# Substitutions in a minibinder against UDP-3-O-acyl-N-acetylglucosamine deacetylase

The target is UDP-3-O-acyl-N-acetylglucosamine deacetylase from Acinetobacter baumannii.

Target sequence: MVKQRTLNRVVKASGIGLHSGQKVMINFIPHTVDGGIVFRRIDLDPPVDIPANALLIQEAFMCSNLVTGDIKVGTIEHVMSAIAGLGIDNLIVEVSASEVPIMDGSAGPFIYLLMQGGLCEQDAPKKFIKIFSVHDK

Starting binder: MMDKIIELIRENTSPVEGLKIYRESDDILYVNLQNGGSLERIENILRDEGYEDYFETVIVSKSQIQ

In silico complex, binder last:
Amino acid sequence: MVKQRTLNRVVKASGIGLHSGQKVMINFIPHTVDGGIVFRRIDLDPPVDIPANALLIQEAFMCSNLVTGDIKVGTIEHVMSAIAGLGIDNLIVEVSASEVPIMDGSAGPFIYLLMQGGLCEQDAPKKFIKIFSVHDK
Amino acid sequence: MMDKIIELIRENTSPVEGLKIYRESDDILYVNLQNGGSLERIENILRDEGYEDYFETVIVSKSQIQ
């Protein structure tokens, strides 16, 4: 049975926001089975969670943003590439601003950080869509 | 039909969702969103295009997607 994955432990880091030029905190937190990838704006009171799904993704010039109403998390493509590359299904990504830190502009720093947390298989199956051709050729 | 379904899924998913397609045979594919994205949205797209009888959500063994 192919199982869902999350992190073993919390990883905390910081970087510089490309737009603001200011320090942005980023934390990676183990998340529950079926929780998905969720971005959390911890600079807001109360904090706001934005699921990383296609319905909330808006493509901007040269970047991808998560948007719900007036609230956004900008420039998610590099951290999402790292999460996909490591096969992580469930994760909370906390940010202290409306953007992910730029780091070096690639997925590499995020892969390194996530690997420090360690991968954890969860006691729940990963779901797939099986597509089949019935008698059709 | 299989190529048409694959194209439909690709056109309606974002690169950040981590789409993975595993071909078991000419007649069977397994599809997943590696970033934990909701498969329900893909299922709804397939239903809306008339493919409701050609897919189901399953749990797989590691050997089925090797």
């Amino acid at each position: 049975m192919v199982k869902q994955r999350t992190l073993n432990r919390v990883v905390k880091a910081s970087g510089i926001g490309l737009h603001s030029g200011q320090k942005v905190m980023i934390n990676f937190i183990p998340h529950t089975v079926d929780g998905g990838i969720v971005f959390r704006r911890i600079d807001l009171d109360p904090p706001v969670d934005i699921p990383a799904n296609a319905l909330l993704i808006q493509e901007a010039f040269m970047c991808s943003n998560l948007v719900t109403g007036d609230i956004k998390v900008g420039t998610i493509e590099h951290v999402m590439s790292a999460i996909a590359g490591l096969g992580i299904d469930n994760l909370i990504v906390e940010v202290s601003a409306s953007e992910v830190p730029i780091m070096d502009g690639s997925a590499g720093p995020f892969i390194y950080l996530l690997m420090q947390g360690g991968l954890c298989e969860q006691d729940a199956p990963k779901k797939f869509i099986k597509i089949f051709s019935v008698h059709d050729k | 039909m299989m190529d048409k379904i694959i194209e439909l899924i690709r056109e309606n998913t974002s690169p950040v969702e981590g789409l993975k397609i595993y071909r078991e045979s000419d007649d069977i594919l397994y599809v997943n969103l590696q970033n934990g994205g909701s498969l329900e949205r893909i299922e709804n797209i397939l239903r809306d295009e008339g493919y409701e009888d050609y897919f189901e959500t399953v749990i797989v063994s590691k050997s089925q997607i090797q």

All structures and binding effects described here are computed predictions, not measurements.

## 1. p.Phe55Tyr

In a word, the predicted effect of p.Phe55Tyr is neutral. On the binder's third strand, either ring rests against target Ile129 and Ile131, and the added hydroxyl finds no partner on the target. The starting design remains the baseline.

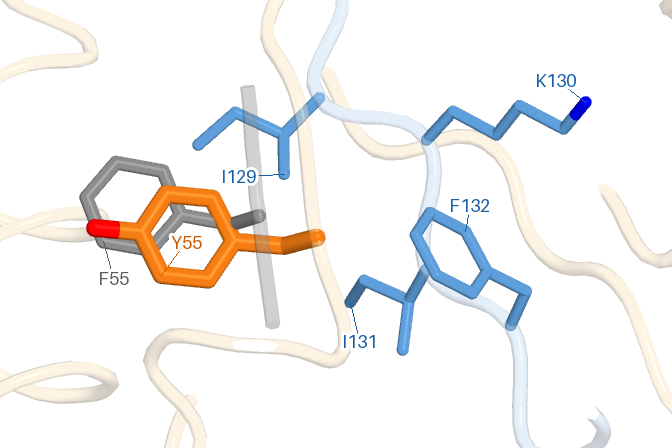
Binder p.Phe55Tyr near target Ile129 and Ile131, with the old side chain gray, the new one orange and target residues blue. Throughout, dashed lines are the polar contacts of just the one model drawn; some don't hold up in repeat predictions, and the text doesn't count them.

## 2. p.Ser14Tyr

For p.Ser14Tyr, the computed call on binding is favorable. In this binder loop, serine only grazes target Ile57 and Glu59. Tyrosine reaches target Ala54, Ile57, Ser64, Ile76 and Met80, and hydrogen-bonds to Ser64, while binder Val16 gives up its contacts. The large ring probably covers this mostly nonpolar patch better than the valine does. This design becomes the baseline.

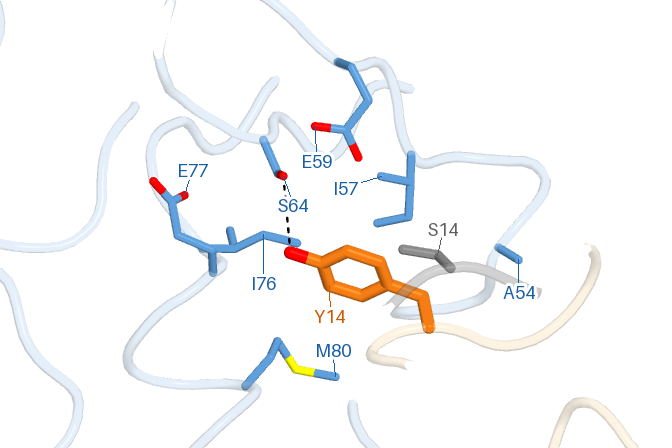
Binder p.Ser14Tyr among target Ala54, Ile57, Ser64, Ile76 and Met80.

## 3. p.Gln34Leu

With p.Gln34Leu, the binder is predicted to bind no differently. Both loop residues touch target Ala84, so the greasier side chain appears to find nothing extra to bury. Gln34 stays.

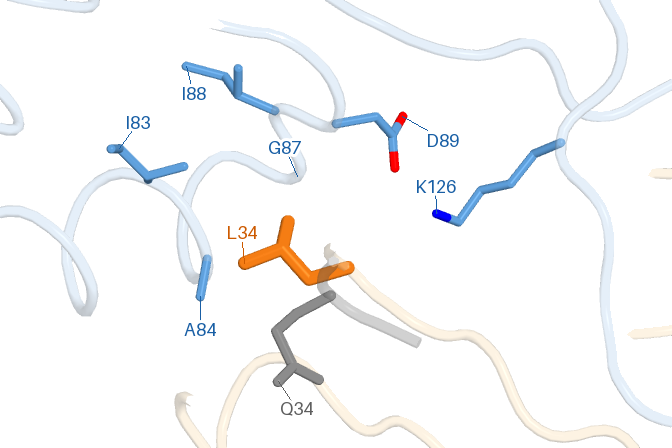
Binder p.Gln34Leu near target Ala84, Gly87 and Lys126.

## 4. p.Tyr14Thr + p.Glu17Asp

The p.Tyr14Thr + p.Glu17Asp design is expected to bind about as well as the baseline. Of the tyrosine's partners, threonine keeps only target Ala54, and the shorter Asp17 in the same binder loop loses a hydrogen bond to target Ser81. Binder Pro15 and Val16 find new contacts that may compensate, but the contacts do not readily explain the tie. Neither substitution is kept.

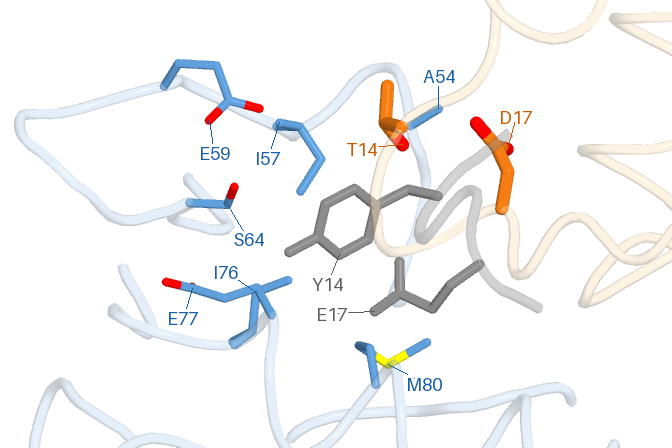
Binder p.Tyr14Thr + p.Glu17Asp near target Ala54, Ile57 and Met80.

## 5. p.Tyr14Thr + p.Ile65Val

The pair p.Tyr14Thr + p.Ile65Val is a predicted loss for binding. Threonine now only brushes target Ile57 and Glu59. In the binder's tail, the smaller Val65 keeps target Phe128 but loses target Val2. Reduced nonpolar contact at either site could be responsible.

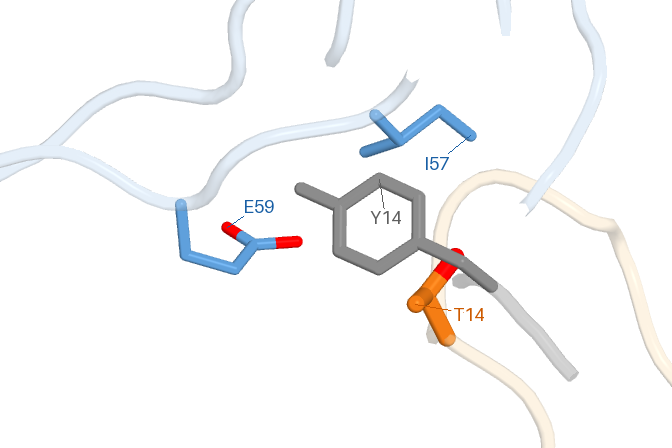
Binder p.Tyr14Thr near target Ile57 and Glu59, with the old binder overlaid on the new pose.

## 6. p.Lys62Glu

As modelled, p.Lys62Glu makes binding neither tighter nor looser. This binder loop position trades a salt bridge with target Glu121 for two nearby negative charges. The pairing apparently matters little, perhaps because water screens it. The baseline is unchanged.

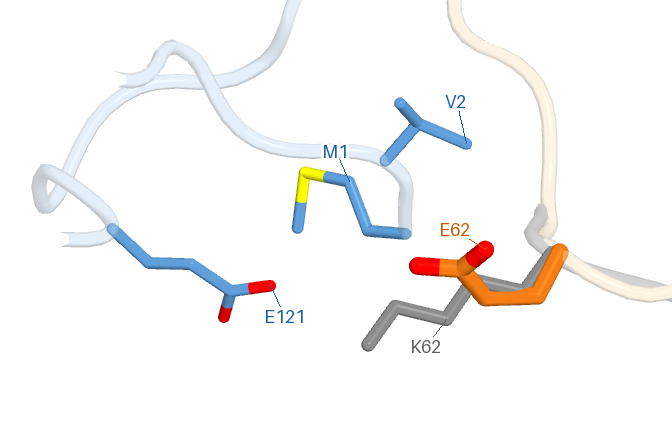
Binder p.Lys62Glu near target Met1, Val2 and Glu121.

## 7. p.Asn35Ser

One word sums up the prediction for p.Asn35Ser: neutral. The binder's loop asparagine hydrogen-bonds to the backbone of target Ala52, whereas the shorter serine only skims target Gly36 and Asp89. That bond seems dispensable, though Asn35 stays.

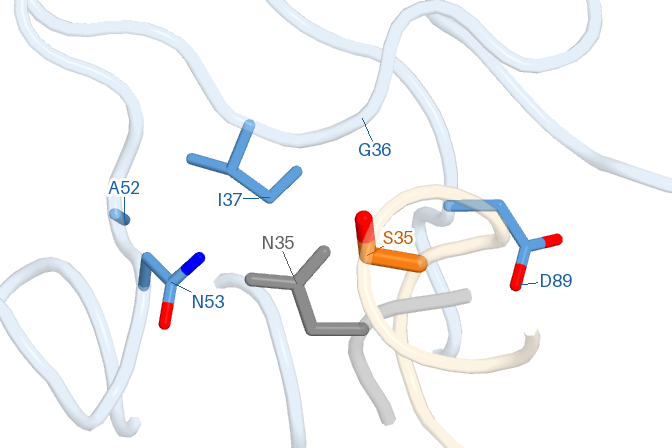
Binder p.Asn35Ser near target Gly36, Ala52 and Asp89.

## 8. p.Asn35Gly

Evaluated for binding, p.Asn35Gly receives a neutral prediction. Glycine exchanges the bond to target Ala52 for a backbone hydrogen bond with target Ile88, while binder Tyr14 loses some packing. Together with the serine result, this suggests that the side chain here contributes little. The baseline stands.

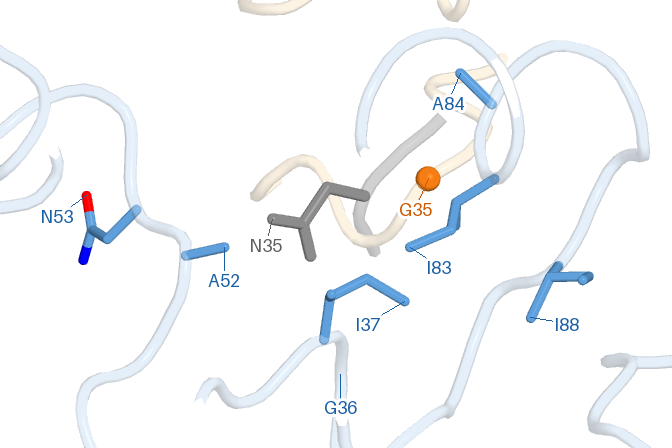
Binder p.Asn35Gly near target Ala52, Ala84 and Ile88.

## 9. p.Tyr14Phe

With p.Tyr14Phe, the binder is computed to bind much as before. Phenylalanine cannot hydrogen-bond to target Ser64, but it covers the same patch and also touches target Glu77. The ring therefore seems to matter more than the hydroxyl. Tyr14 is retained.

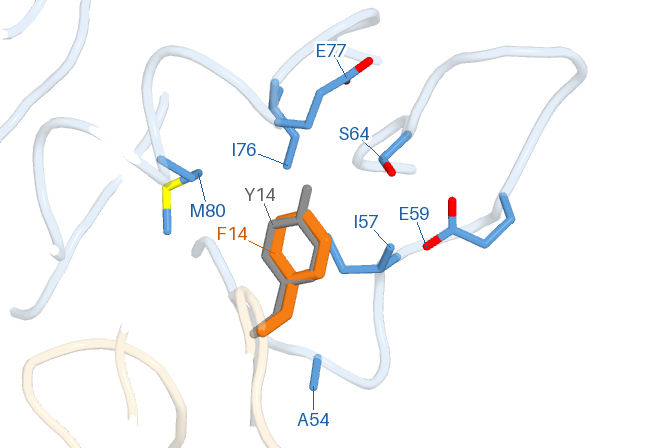
Binder p.Tyr14Phe among target Ile57, Ser64, Glu77 and Met80.

## 10. p.Tyr54Asn

The p.Tyr54Asn design is expected to bind far less avidly than the baseline. In the loop before the binder's third strand, tyrosine pairs its backbone with target Phe132 and leans on target Val134. Asparagine keeps the pairing and adds a hydrogen bond to that backbone, but loses Val134. A small polar group appears to be a poor replacement for the ring.

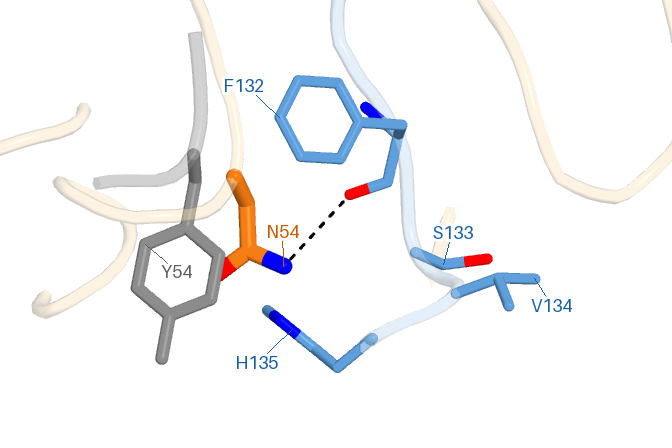
Binder p.Tyr54Asn near target Phe132, Ser133 and Val134.

## 11. p.Glu56Asp + p.Ile65Gln

The combination p.Glu56Asp + p.Ile65Gln is a large predicted loss for binding. On the binder's third strand, Asp56 keeps the backbone bond to target Lys130 but no longer packs against it. In the tail, polar Gln65 loses target Phe128, and binder Ile59 and Val60 lose packing against target Met1 and Val2. The tail may be loosening, but neither substitution is tested alone.

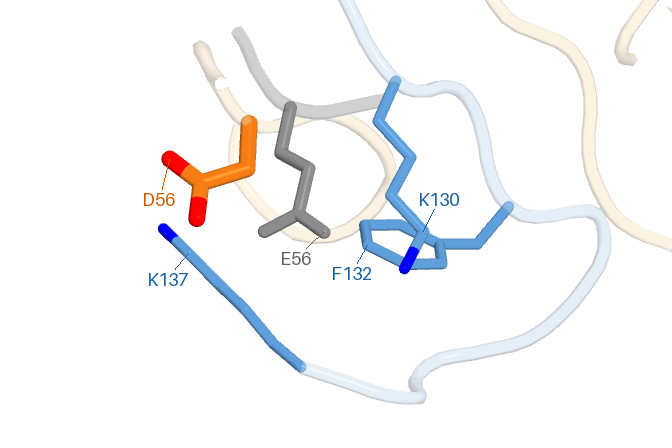
Binder p.Glu56Asp near target Lys130, Phe132 and Lys137.

## 12. p.Thr13Arg + p.Glu17Asp

As modelled, p.Thr13Arg + p.Glu17Asp gives a looser binder. Binder Thr13 hardly reaches the target, while Glu17 hydrogen-bonds to target Ser81; neither replacement makes a lasting contact. Binder Tyr14 also loses target Ala54 and Ser64, suggesting that these substitutions disturb the loop that presents the ring.

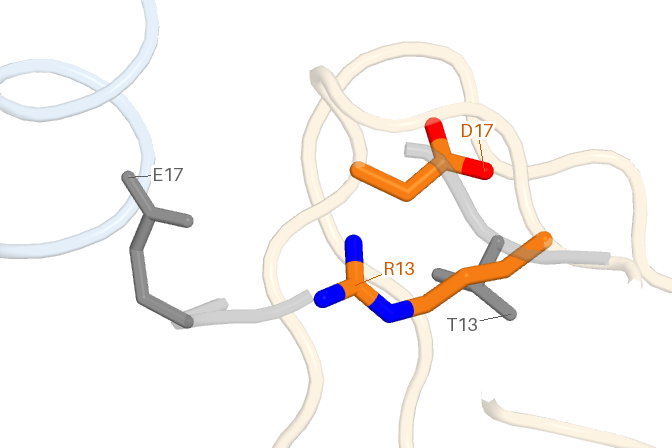
Binder p.Thr13Arg + p.Glu17Asp, with the old binder overlaid on the new pose and no target residue close enough to draw.

## 13. p.Leu39Phe + p.Phe55Trp

In a word, the prediction for p.Leu39Phe + p.Phe55Trp is worse. On the binder's second helix, Phe39 keeps target Lys127 and Ile129 and adds Phe128, while binder Trp55 still touches Ile129. Binder Leu33 and Glu56 lose packing, so the added bulk may crowd the area around target Ile129.

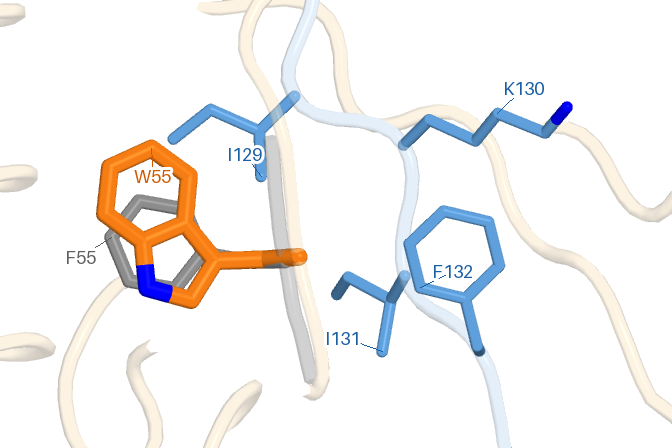
Binder p.Phe55Trp near target Ile129 and Ile131.

## 14. p.Tyr54Gln

For p.Tyr54Gln, the computed call is strongly unfavorable. Glutamine keeps both the backbone pairing with target Phe132 and the contact with target Val134, so losing Val134 cannot explain both amide results. Farther away, binder Tyr14 loses several contacts. The ring at position 54 may help hold the binder's shape or placement, though local contacts do not settle this.

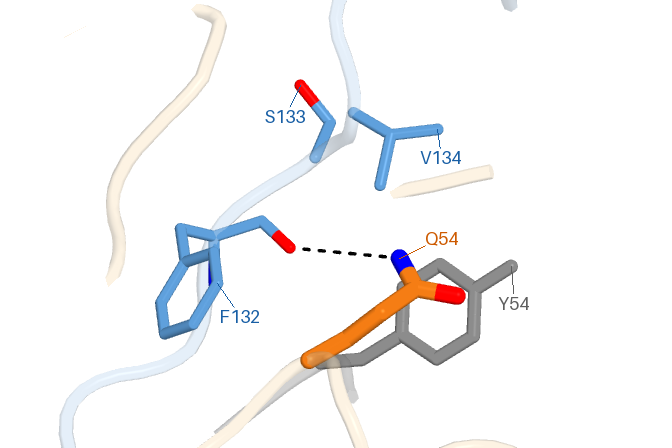
Binder p.Tyr54Gln near target Phe132, Ser133 and Val134.

## 15. p.Asn12Ile + p.Leu29Ile

With p.Asn12Ile + p.Leu29Ile, the binder is predicted to bind worse. Position 12, on its first helix, still only grazes target Ala54, and position 29, on its second strand, keeps its backbone bond to target Ile131. The cost may be indirect, since binder Tyr14 loses target Ala54, Ile57 and the Ser64 hydrogen bond.

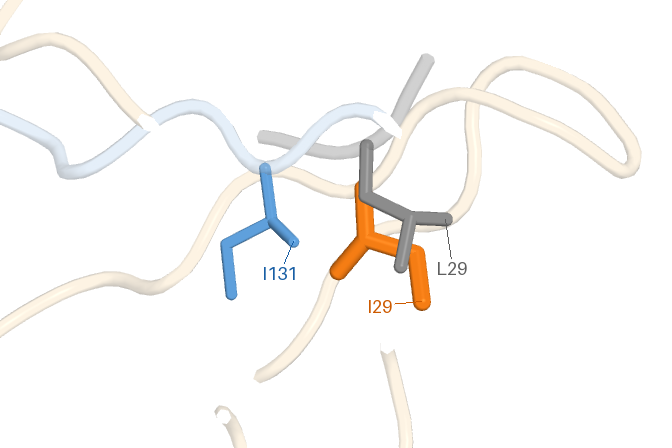
Binder p.Leu29Ile beside target Ile131.

## 16. p.Leu39Lys + p.Tyr54Met

The p.Leu39Lys + p.Tyr54Met design is expected to bind less avidly than the baseline. Lysine keeps target Ile129 but loses Lys127; methionine keeps the backbone bond to target Phe132 but loses Val134. The result fits the earlier costs of replacing binder Tyr54, although the lysine's share is unknown.

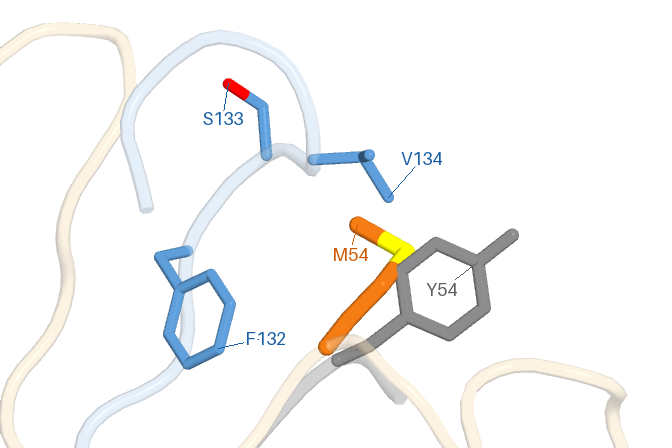
Binder p.Tyr54Met near target Phe132, Ser133 and Val134.

## 17. p.Val16Ala + p.Leu39Arg

The pair p.Val16Ala + p.Leu39Arg is a predicted gain for binding. Neither residue at binder loop position 16 holds a target contact. Arginine keeps leucine's packing against target Lys127 and Ile129, despite the lysine's like charge, and binder Glu43 gains contact with Ile129. Arginine's long nonpolar stem may stand in for leucine, but the contacts do not clearly explain the gain or assign it to either substitution. Both are kept.

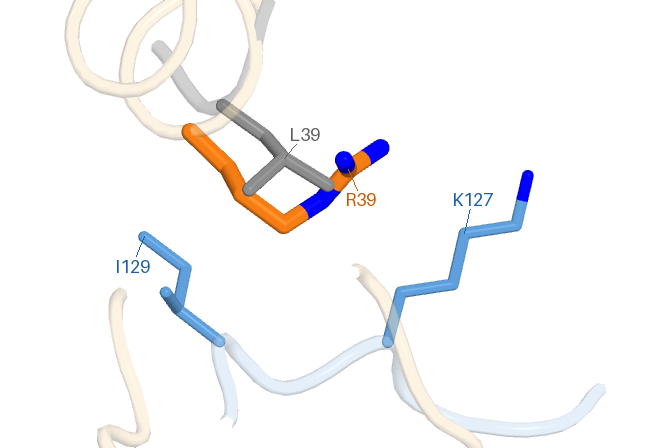
Binder p.Leu39Arg near target Lys127 and Ile129.

## What this target wants from a binder

The best design is design 17, carrying p.Ser14Tyr + p.Val16Ala + p.Leu39Arg. It is predicted to bind far better than the start, with a confidently modelled interface.

Final binder: MMDKIIELIRENTYPAEGLKIYRESDDILYVNLQNGGSRERIENILRDEGYEDYFETVIVSKSQIQ

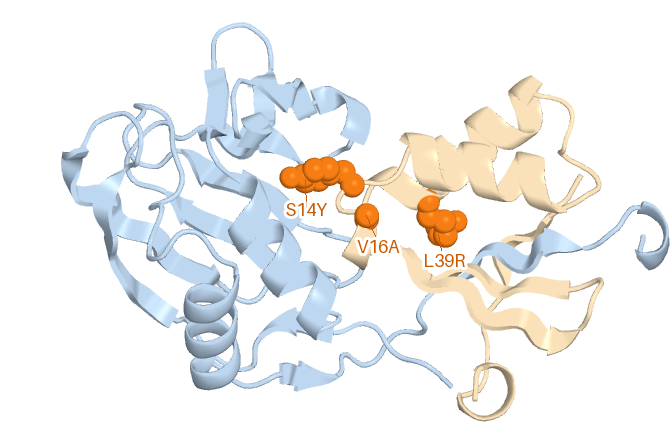
The final complex, with the target pale blue, the binder pale orange and the side chains that differ from the start as orange spheres.

The predictions favor a binder whose second and third strands and adjoining loops pair their backbones with target Phe128 through Ser133. Nonpolar side chains surround this pairing: binder Met2, Ile5 and Val31 meet target Ile131, binder Phe55 meets target Ile129, and binder Val58, Val60 and Ile65 meet target Phe128.

At binder position 14, they favor tyrosine or phenylalanine over the patch around target Ile57 and Met80, although threonine ties when paired with Asp17. Position 54 strongly prefers tyrosine to either amide, and Arg39 is favored together with Ala16. Positions 34, 35 and 62 tolerate the substitutions tried.

The predictions argue against replacing binder Tyr54. From paired substitutions only, they also discourage extra bulk at positions 39 and 55 together, a smaller or polar residue at 65, a shorter acid at 56, and the combinations p.Thr13Arg + p.Glu17Asp and p.Asn12Ile + p.Leu29Ile, both of which appear to unsettle binder Tyr14.